# Substitutions in a minibinder against a BMC domain-containing protein

The target is a BMC domain-containing protein from Bacillota.

Target sequence: MKSIGFVELNSIAKGVEVADQMLKTANVELIFSTATCPGKYIILIHGDVTSVENSIKVAKEIGSEFIIDDLMIPNVDEQIFPALLGTTNIEQIHAIGVIESLSMASLIVAADVCIKKSDVKLLELRLGSGIGGKSYFIVTGDVAAVRASIEVGIDIIKDTGNLVYYTVIPSPHKNLKKVLL

Starting minibinder: RAFRVSPEYREHLLELVKAGIREFRERGDEEKARRFEELYRRAENVKTYREWFRVYREARRLLR

The predicted pose of the binder on its target:
Amino acid sequence: MKSIGFVELNSIAKGVEVADQMLKTANVELIFSTATCPGKYIILIHGDVTSVENSIKVAKEIGSEFIIDDLMIPNVDEQIFPALLGTTNIEQIHAIGVIESLSMASLIVAADVCIKKSDVKLLELRLGSGIGGKSYFIVTGDVAAVRASIEVGIDIIKDTGNLVYYTVIPSPHKNLKKVLL
Amino acid sequence: RAFRVSPEYREHLLELVKAGIREFRERGDEEKARRFEELYRRAENVKTYREWFRVYREARRLLR
């Protein structure tokens, strides 16, 4: 039970309806189902590949023209869940890397790939944060690993035209590290 | 290489596209089946996560 399904909708009311039907259609766990900026609704489910695929199929059928994007990642890295839920258990921050994107689906893929391909830890993964509805993730590790992970992440996202900005901070100020923990 | 698509991601894409071929052939939609066959050839040649995501998005949209 390691696959995630993600659905992004441009209607809150339709999103609530879709989430209900996704849960009724297959044996999946609802990780979140929430409105986010600007006026979007996002749904994350977790379960075996077949159940997640069946739920997404129903979501696309019911959500119709309101579906902005959908995603399934088989065998997703376990770090994705605490980073999304704000429950990360990381004891120490070294170098940090940040990627900011307008696209939620490409950002989730980038985050999973970054943490699977480089020796970094995922501190945070936020979807549709604040005014403007931008999304971002933050990784930490030694500077070489962070730079390598950010290169992979921006390569995935830049082809979509949704990359906002990225940064690598090799030696963050101690007070910044406290806030990010 | 950090940019090289993992076997897990590659296999997921190939299975998605194969499922699309089977589904639309069974429905008699030869046009969509042929488009999925073209996607399958592209999926077989994917080397990077960038290429993977581009083909993946096309396959997901075509399944709609």
């Amino acid at each position: 039970m390691k696959s995630i399904g993600f659905v992004e909708l441009n209607s809150i009311a339709k999103g609530v309806e879709v989430a209900d039907q996704m849960l009724k259609t297959a044996n999946v766990e609802l990780i979140f189902s929430t409105a986010t900026c600007p006026g979007k609704y996002i749904i994350l489910i977790h379960g075996d590949v077949t159940s997640v695929e069946n739920s997404i199929k129903v979501a696309k059928e019911i959500g119709s023209e309101f579906i902005i994007d959908d995603l399934m990642i088989p065998n997703v890295d376990e770090q994705i869940f605490p980073a999304l839920l704000g429950t990360t258990n990381i004891e120490q921050i070294h170098a940090i890397g940040v990627i900011e994107s307008l696209s939620m689906a490409s950002l989730i893929v980038a985050a999973d790939v970054c943490i699977k391909k480089s020796d970094v830890k995922l501190l945070e993964l936020r979807l549709g944060s604040g005014i403007g509805g931008k999304s971002y993730f933050i990784v930490t590790g030694d500077v070489a690993a962070v730079r390598a992970s950010i290169e992979v992440g921006i390569d995935i996202i830049k082809d979509t035209g949704n990359l906002v900005y990225y940064t690598v901070i090799p030696s963050p100020h101690k007070n910044l590290k406290k806030v990010l923990l | 290489r950090a940019f090289r698509v993992s076997p897990e991601y590659r296999e997921h894409l190939l299975e998605l596209v194969k499922a699309g071929i089977r589904e639309f052939r069974e429905r008699g939609d030869e046009e969509k089946a042929r488009r999925f066959e073209e996607l399958y050839r592209r999926a077989e040649n994917v080397k990077t996560y960038r290429e993977w995501f581009r083909v993946y998005r096309e396959a997901r949209r075509l399944l709609r």

Every structure and binding outcome here is a computational prediction, and none has been measured.

## 1. R50V

The first mutant replaces R50, in the binder's third helix, with valine. The starting design has no reliable placement on the target, so the arginine has no assignable partners.

The modelled interface improves, and this mutant becomes the parent. V50 lies against target D155, I156 and D159. Arginine might seem the natural partner for those aspartates, but the site probably favors a compact side chain that can settle against I156.

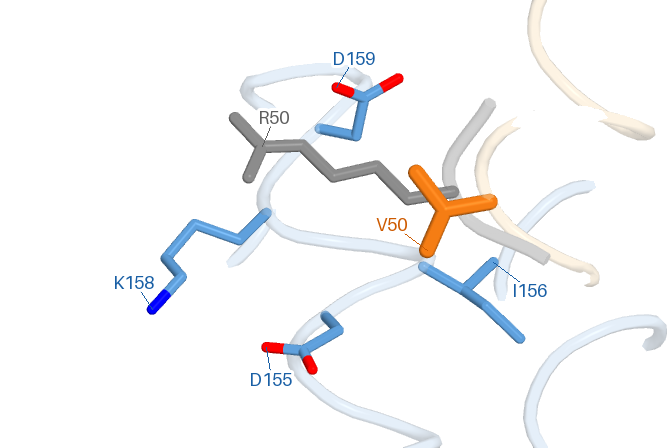
R50V beside target D155, I156, K158 and D159, with the old side chain gray, the new one orange and target residues blue. Each close-up shows one of several predicted models, with close polar atoms joined by dashes; a bond that most other predictions lack is treated as absent in the text.

## 2. F3L

F3, in the binder's N-terminal loop, nestles among target V113, K116, K117 and V152. Here it becomes leucine.

Predicted affinity decreases sharply, and the parent stays. The binder no longer has a well-defined position. Leucine is still hydrophobic, so the patch formed by the valines and lysine stems may need the broad face of a ring.

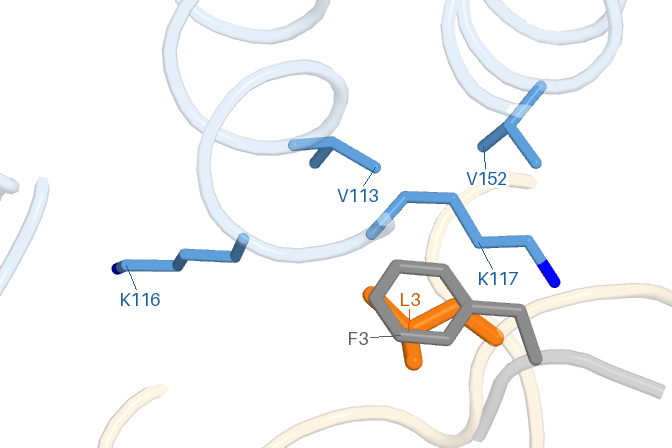
F3L with target V113, K116, K117 and V152.

## 3. F53Y

This substitution adds a hydroxyl to binder F53, a helix 3 residue resting on target S106, V109 and T160.

The mutant outperforms the parent in silico and is carried forward. Y53 keeps that packing and adds a hydrogen bond to the backbone of target S106. The likely benefit is a polar anchor gained without giving up the ring's fit.

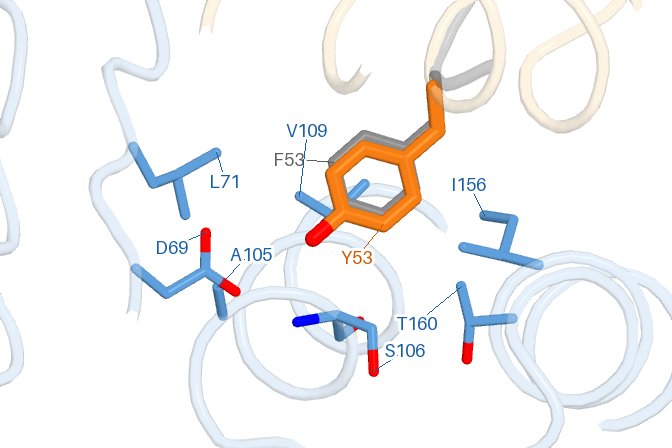
F53Y among target residues including S106, V109, I156 and T160.

## 4. Y53I

Isoleucine now replaces binder Y53, which contacts target S106, V109 and T160 and bonds to the S106 backbone.

The modelled interface deteriorates badly, leaving no dependable pose, and Y53 is retained. A short, β-branched side chain presumably cannot fill the space the ring occupies, and it has no group to make the hydrogen bond.

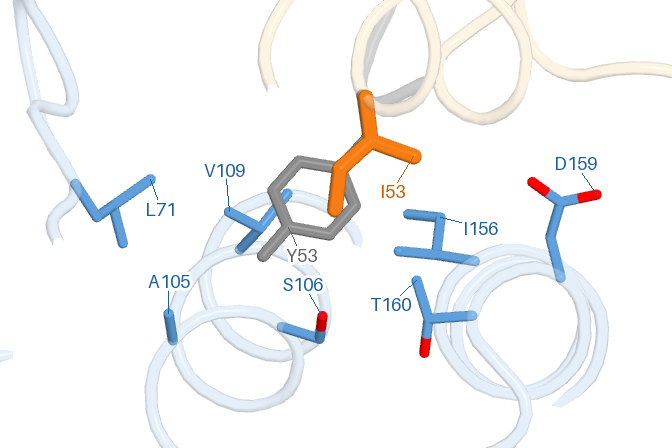
Y53I near target A105, S106, V109 and T160.

## 5. F3V

Back in the binder's loop, valine takes the place of F3 against target V113, K116, K117 and V152.

This mutant underperforms by a wide margin in silico and is dropped. As with leucine, the binder cannot be placed with confidence. Valine probably reaches too little of the patch to hold the loop down.

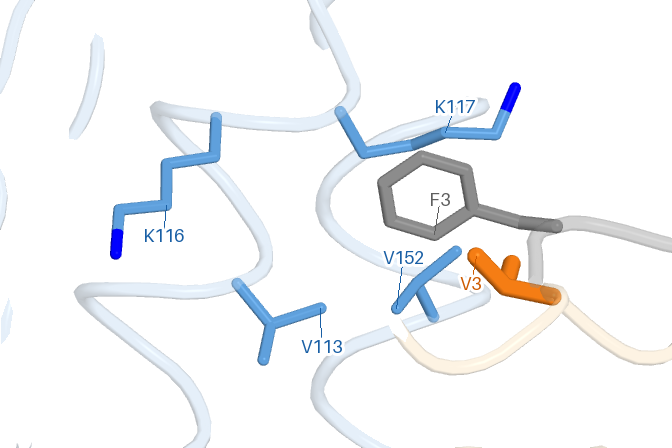
F3V beside target V113, K116, K117 and V152.

## 6. Y56F

Binder Y56, in helix 3, leans on target L71 and hydrogen-bonds to the backbone of M72. Phenylalanine removes only its hydroxyl.

There is a large decrease in predicted affinity, so the tyrosine stays. No convincing binding mode remains even though the ring is preserved. That suggests the hydroxyl's bond to the target backbone helps fix the register of helix 3.

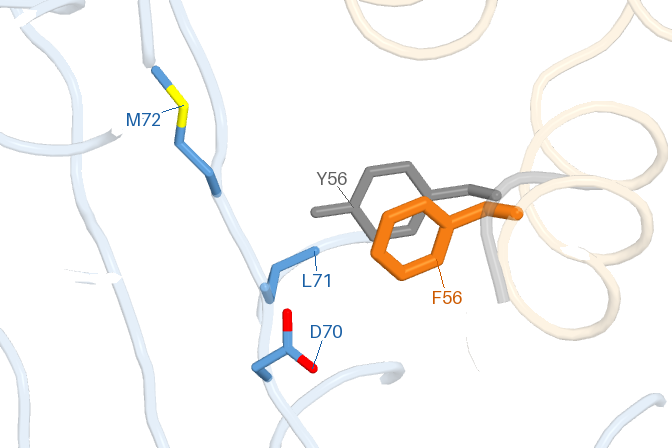
Y56F with target D70, L71 and M72.

## 7. F3E

This mutant puts glutamate at binder F3, whose ring contacts target V113 and V152 along with K116 and K117.

Predicted affinity decreases, and the parent is kept. E3 forms a salt bridge with K117 and still touches V152, but loses V113 and K116. Binder E8 also trades its packing against target P74 for a hydrogen bond to N75. Charge pairing appears to compensate partly for the ring, which could explain why glutamate costs less than leucine or valine has so far.

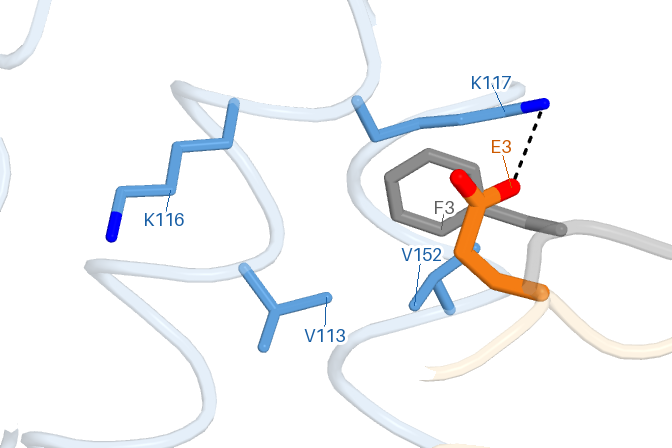
F3E next to target V113, K116, K117 and V152.

## 8. Y53S

Serine replaces binder Y53, keeping a hydroxyl but removing the ring that lies against target S106, V109 and T160.

In silico the mutant greatly underperforms the parent, which stands. Its position on the target becomes uncertain. Serine's hydroxyl is probably too close to the helix to reach the S106 backbone, and together with Y53I this argues that the ring supplies both packing and reach.

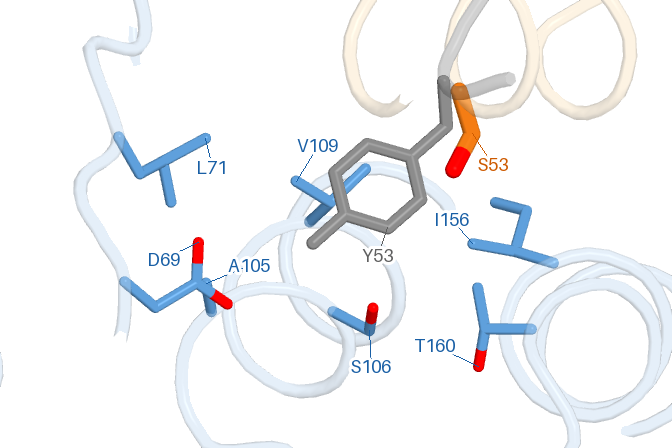
Y53S among target residues including S106, V109 and T160.

## 9. Y9R

In binder helix 1, Y9 sits against target I73 and hydrogen-bonds to D112. It is changed to arginine.

The modelled interface deteriorates severely, and Y9 remains. Arginine could in principle pair with D112, but no reliable complex emerges. A flexible, charged chain is likely a poor substitute for a rigid ring that covers I73 while pointing a hydroxyl at the aspartate.

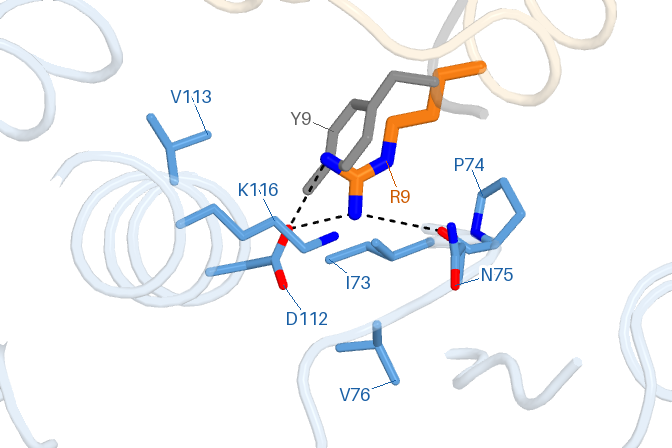
Y9R near target I73, P74, D112 and V113.

## 10. H12F

One turn along the same helix, binder H12 touches target M72 and P74. This mutant makes it phenylalanine.

Predicted affinity increases, giving a new parent. F12 keeps those partners and also reaches target V49. Elsewhere binder R54 gains contact with target D159, while binder E8 and R57 lose their packing against P74 and T160, respectively. The methionine, proline and valine form a nonpolar surface that plausibly suits phenylalanine better than a polar imidazole.

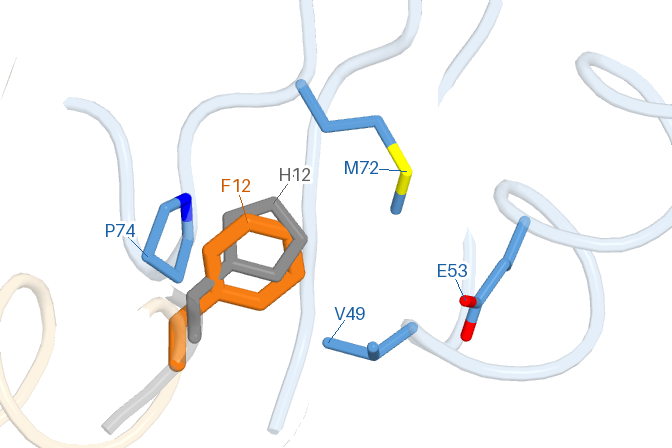
H12F with target V49, E53, M72 and P74.

## 11. R60Y

Tyrosine replaces binder R60, near the end of helix 3. The arginine makes a salt bridge with target D70, and its backbone hydrogen-bonds to target K60.

The result is a steep decrease in predicted affinity, and the substitution is discarded. Y60 preserves the backbone bond and rests against target K60 and D70, but the salt bridge is gone. Neutral packing apparently cannot replace a positive charge beside this aspartate.

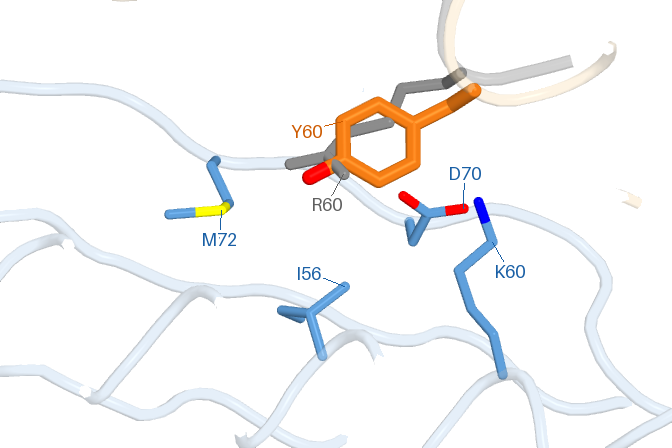
Binder R60Y beside target I56, K60, D70 and M72.

## 12. L16F and R64H

Binder L16, in helix 1, becomes phenylalanine, and the C-terminal R64 becomes histidine. The old residues only graze the target, at E53 and K60 respectively.

Predicted affinity is essentially unchanged, and neither substitution is kept. F16 remains marginal to target E53, H64 has no consistent partner, and binder R57 regains contact with target T160. Both positions seem peripheral, although opposing effects could be cancelling.

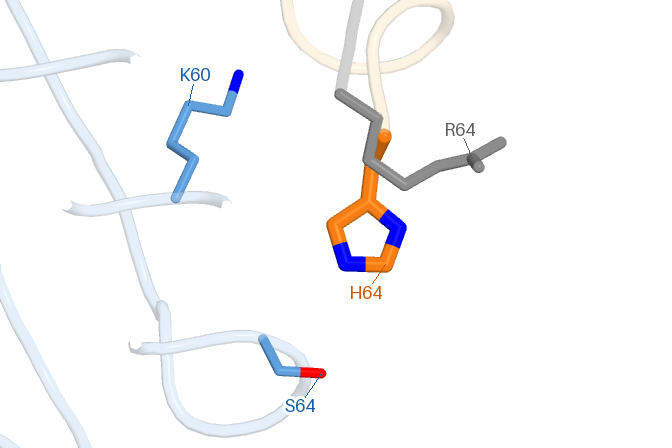
Binder R64H with target K60 and S64.

## 13. V50Y

Binder V50, tucked against target D155, I156 and D159, is enlarged to tyrosine.

The modelled interface deteriorates markedly, so valine stays. With tyrosine, as with the original arginine, the binder finds no settled position. Helix 3 may approach the target too closely here to accommodate a long or bulky side chain.

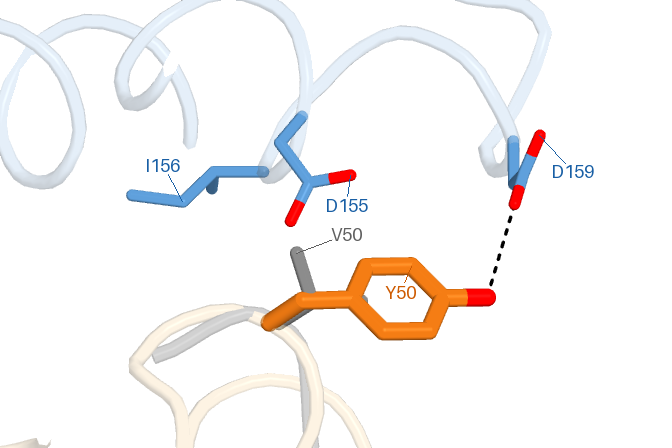
V50Y beside target D155, I156 and D159.

## 14. F3L and F12W

Leucine replaces binder F3, which contacts target V113, K116, K117 and V152. At the same time tryptophan replaces binder F12, which covers target V49, M72 and P74.

The pair underperforms heavily in silico and is not carried forward. There is no trustworthy pose from which to read contacts. F3L alone is enough to unsettle an earlier parent, so this mutant says little about the tryptophan.

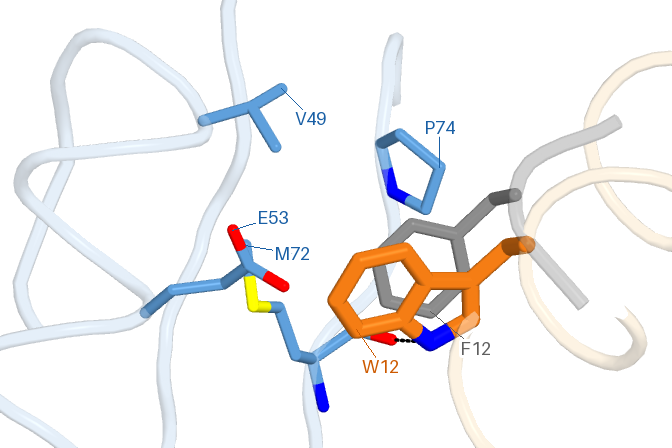
F12W with target V49, E53, M72 and P74.

## 15. E11K and F12L

In binder helix 1, E11 becomes lysine and F12 becomes leucine. The glutamate has no persistent target contact, while the ring lies on target V49, M72 and P74.

The modelled interface improves, and both substitutions enter the parent. K11 touches target M1, and L12 holds M72 and P74 while giving up V49. Binder E8 now meets target M1 and P74, and binder Y9 also reaches P74. Helix 1 may be seating more closely, but the contributions of the smaller side chain and the charge reversal cannot be separated.

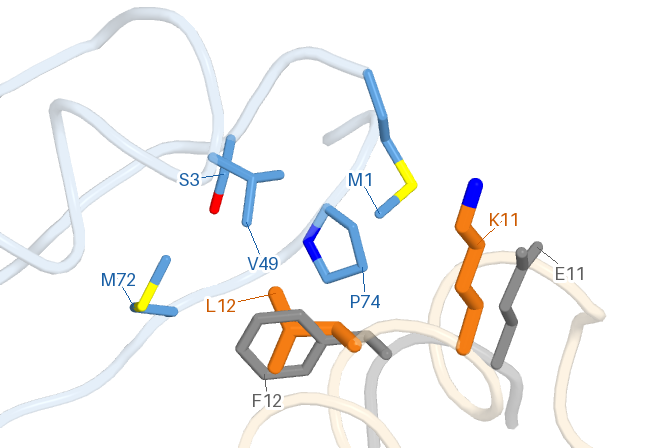
F12L and E11K near target M1, S3, V49, M72 and P74.

## 16. L12W

Tryptophan is now introduced on its own, replacing binder L12 against target M72 and P74.

Predicted affinity decreases substantially, and the parent keeps leucine. W12 retains those partners, adds target E53 and hydrogen-bonds to the M72 backbone. However, binder E8 and Y9 lose target P74, and K11 loses target M1. The bulky indole probably makes its own contacts at the cost of displacing the rest of helix 1.

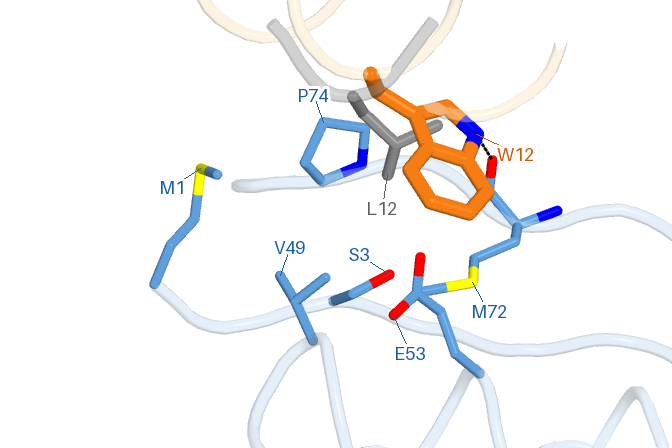
L12W among target residues including M1, E53, M72 and P74.

## 17. L12F, L16Y and R60K

Binder L12, on target M72 and P74, returns to phenylalanine, and L16, just brushing target E53, becomes tyrosine. Binder R60 becomes lysine. In this parent the arginine forms salt bridges with target E53 and D70 and a backbone hydrogen bond to target K60, whose like charge lies close by.

The triple mutant outperforms the parent in silico and succeeds it. Binder K60 makes a salt bridge with target D69, lies against D70 and bonds to the D70 backbone. F12 keeps M72 and P74, while Y16 only skims target E53 and K60. Packing is lost between binder Y9, K11 and R54 and target P74, M1 and D159, respectively. Lysine may preserve charge pairing while easing repulsion from target K60, but no mutant tests that substitution alone.

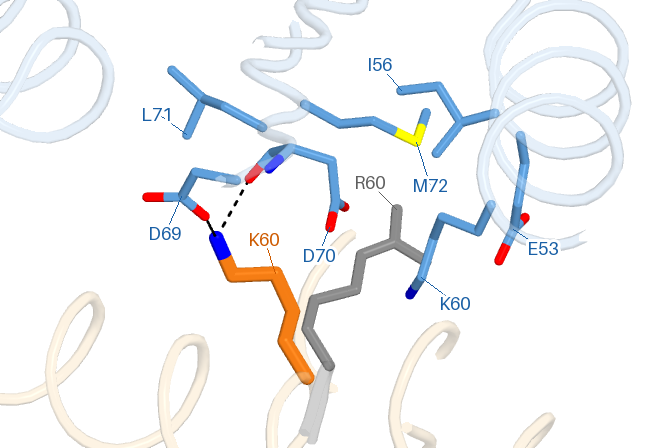
Binder R60K near target E53, K60, D69 and D70.

## 18. F3L

Leucine is tried at binder F3 in the new parent, where the ring still sits among target V113, K116, K117 and V152.

The modelled interface deteriorates, and F3 is retained. This time the binder stays in place, with L3 touching only target K117 and binder Y9 regaining target P74. The shrunken footprint supports the idea that this patch needs a ring. The penalty is milder than before, perhaps because the rest of the interface now holds the pose.

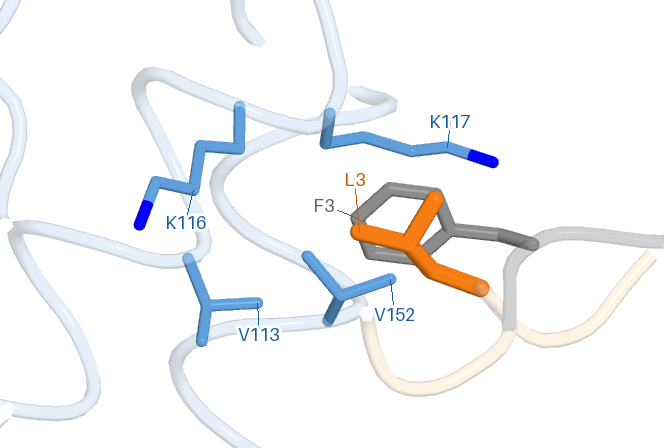
F3L alongside target V113, K116, K117 and V152.

## The resulting design and what the target favors

The best design is mutant 17, which far outperforms the start in silico and has a confidently modelled interface. Relative to the start, it carries E11K, H12F, L16Y, R50V, F53Y and R60K.

Final sequence: RAFRVSPEYRKFLLEYVKAGIREFRERGDEEKARRFEELYRRAENVKTYVEWYRVYREAKRLLR

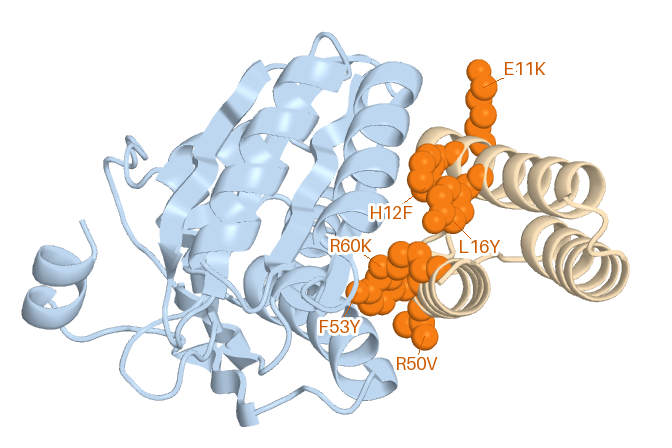
The whole final complex, with the target pale blue, the binder pale orange and side chains that differ from the start as orange spheres.

The predictions favor a binder anchored by aromatic residues. Phenylalanine is preferred at position 3, across target V113, K116, K117 and V152. Tyrosine is preferred at 9, 53 and 56, where it combines packing with hydrogen bonds to target D112, the S106 backbone and the M72 backbone, respectively.

Around these anchors, size and charge matter. Binder position 50 favors a compact valine against target I156. Position 12 accepts phenylalanine or leucine over target M72 and P74, and position 60 favors a positive side chain near target D69 and D70. In the final model, binder Y49 also covers target V113 and I156, binder R54 and R57 pair with target D159, and binder E8 lies against target M1, P74 and N75, though these positions are untested. Binder positions 11, 16 and 64 look peripheral and are never varied alone.

The predictions argue against removing the ring at binder positions 3, 9 or 53, the hydroxyl at 56 or the charge at 60. They also disfavor large side chains at 50 and tryptophan at 12, where extra local contacts come with losses along the rest of the helix.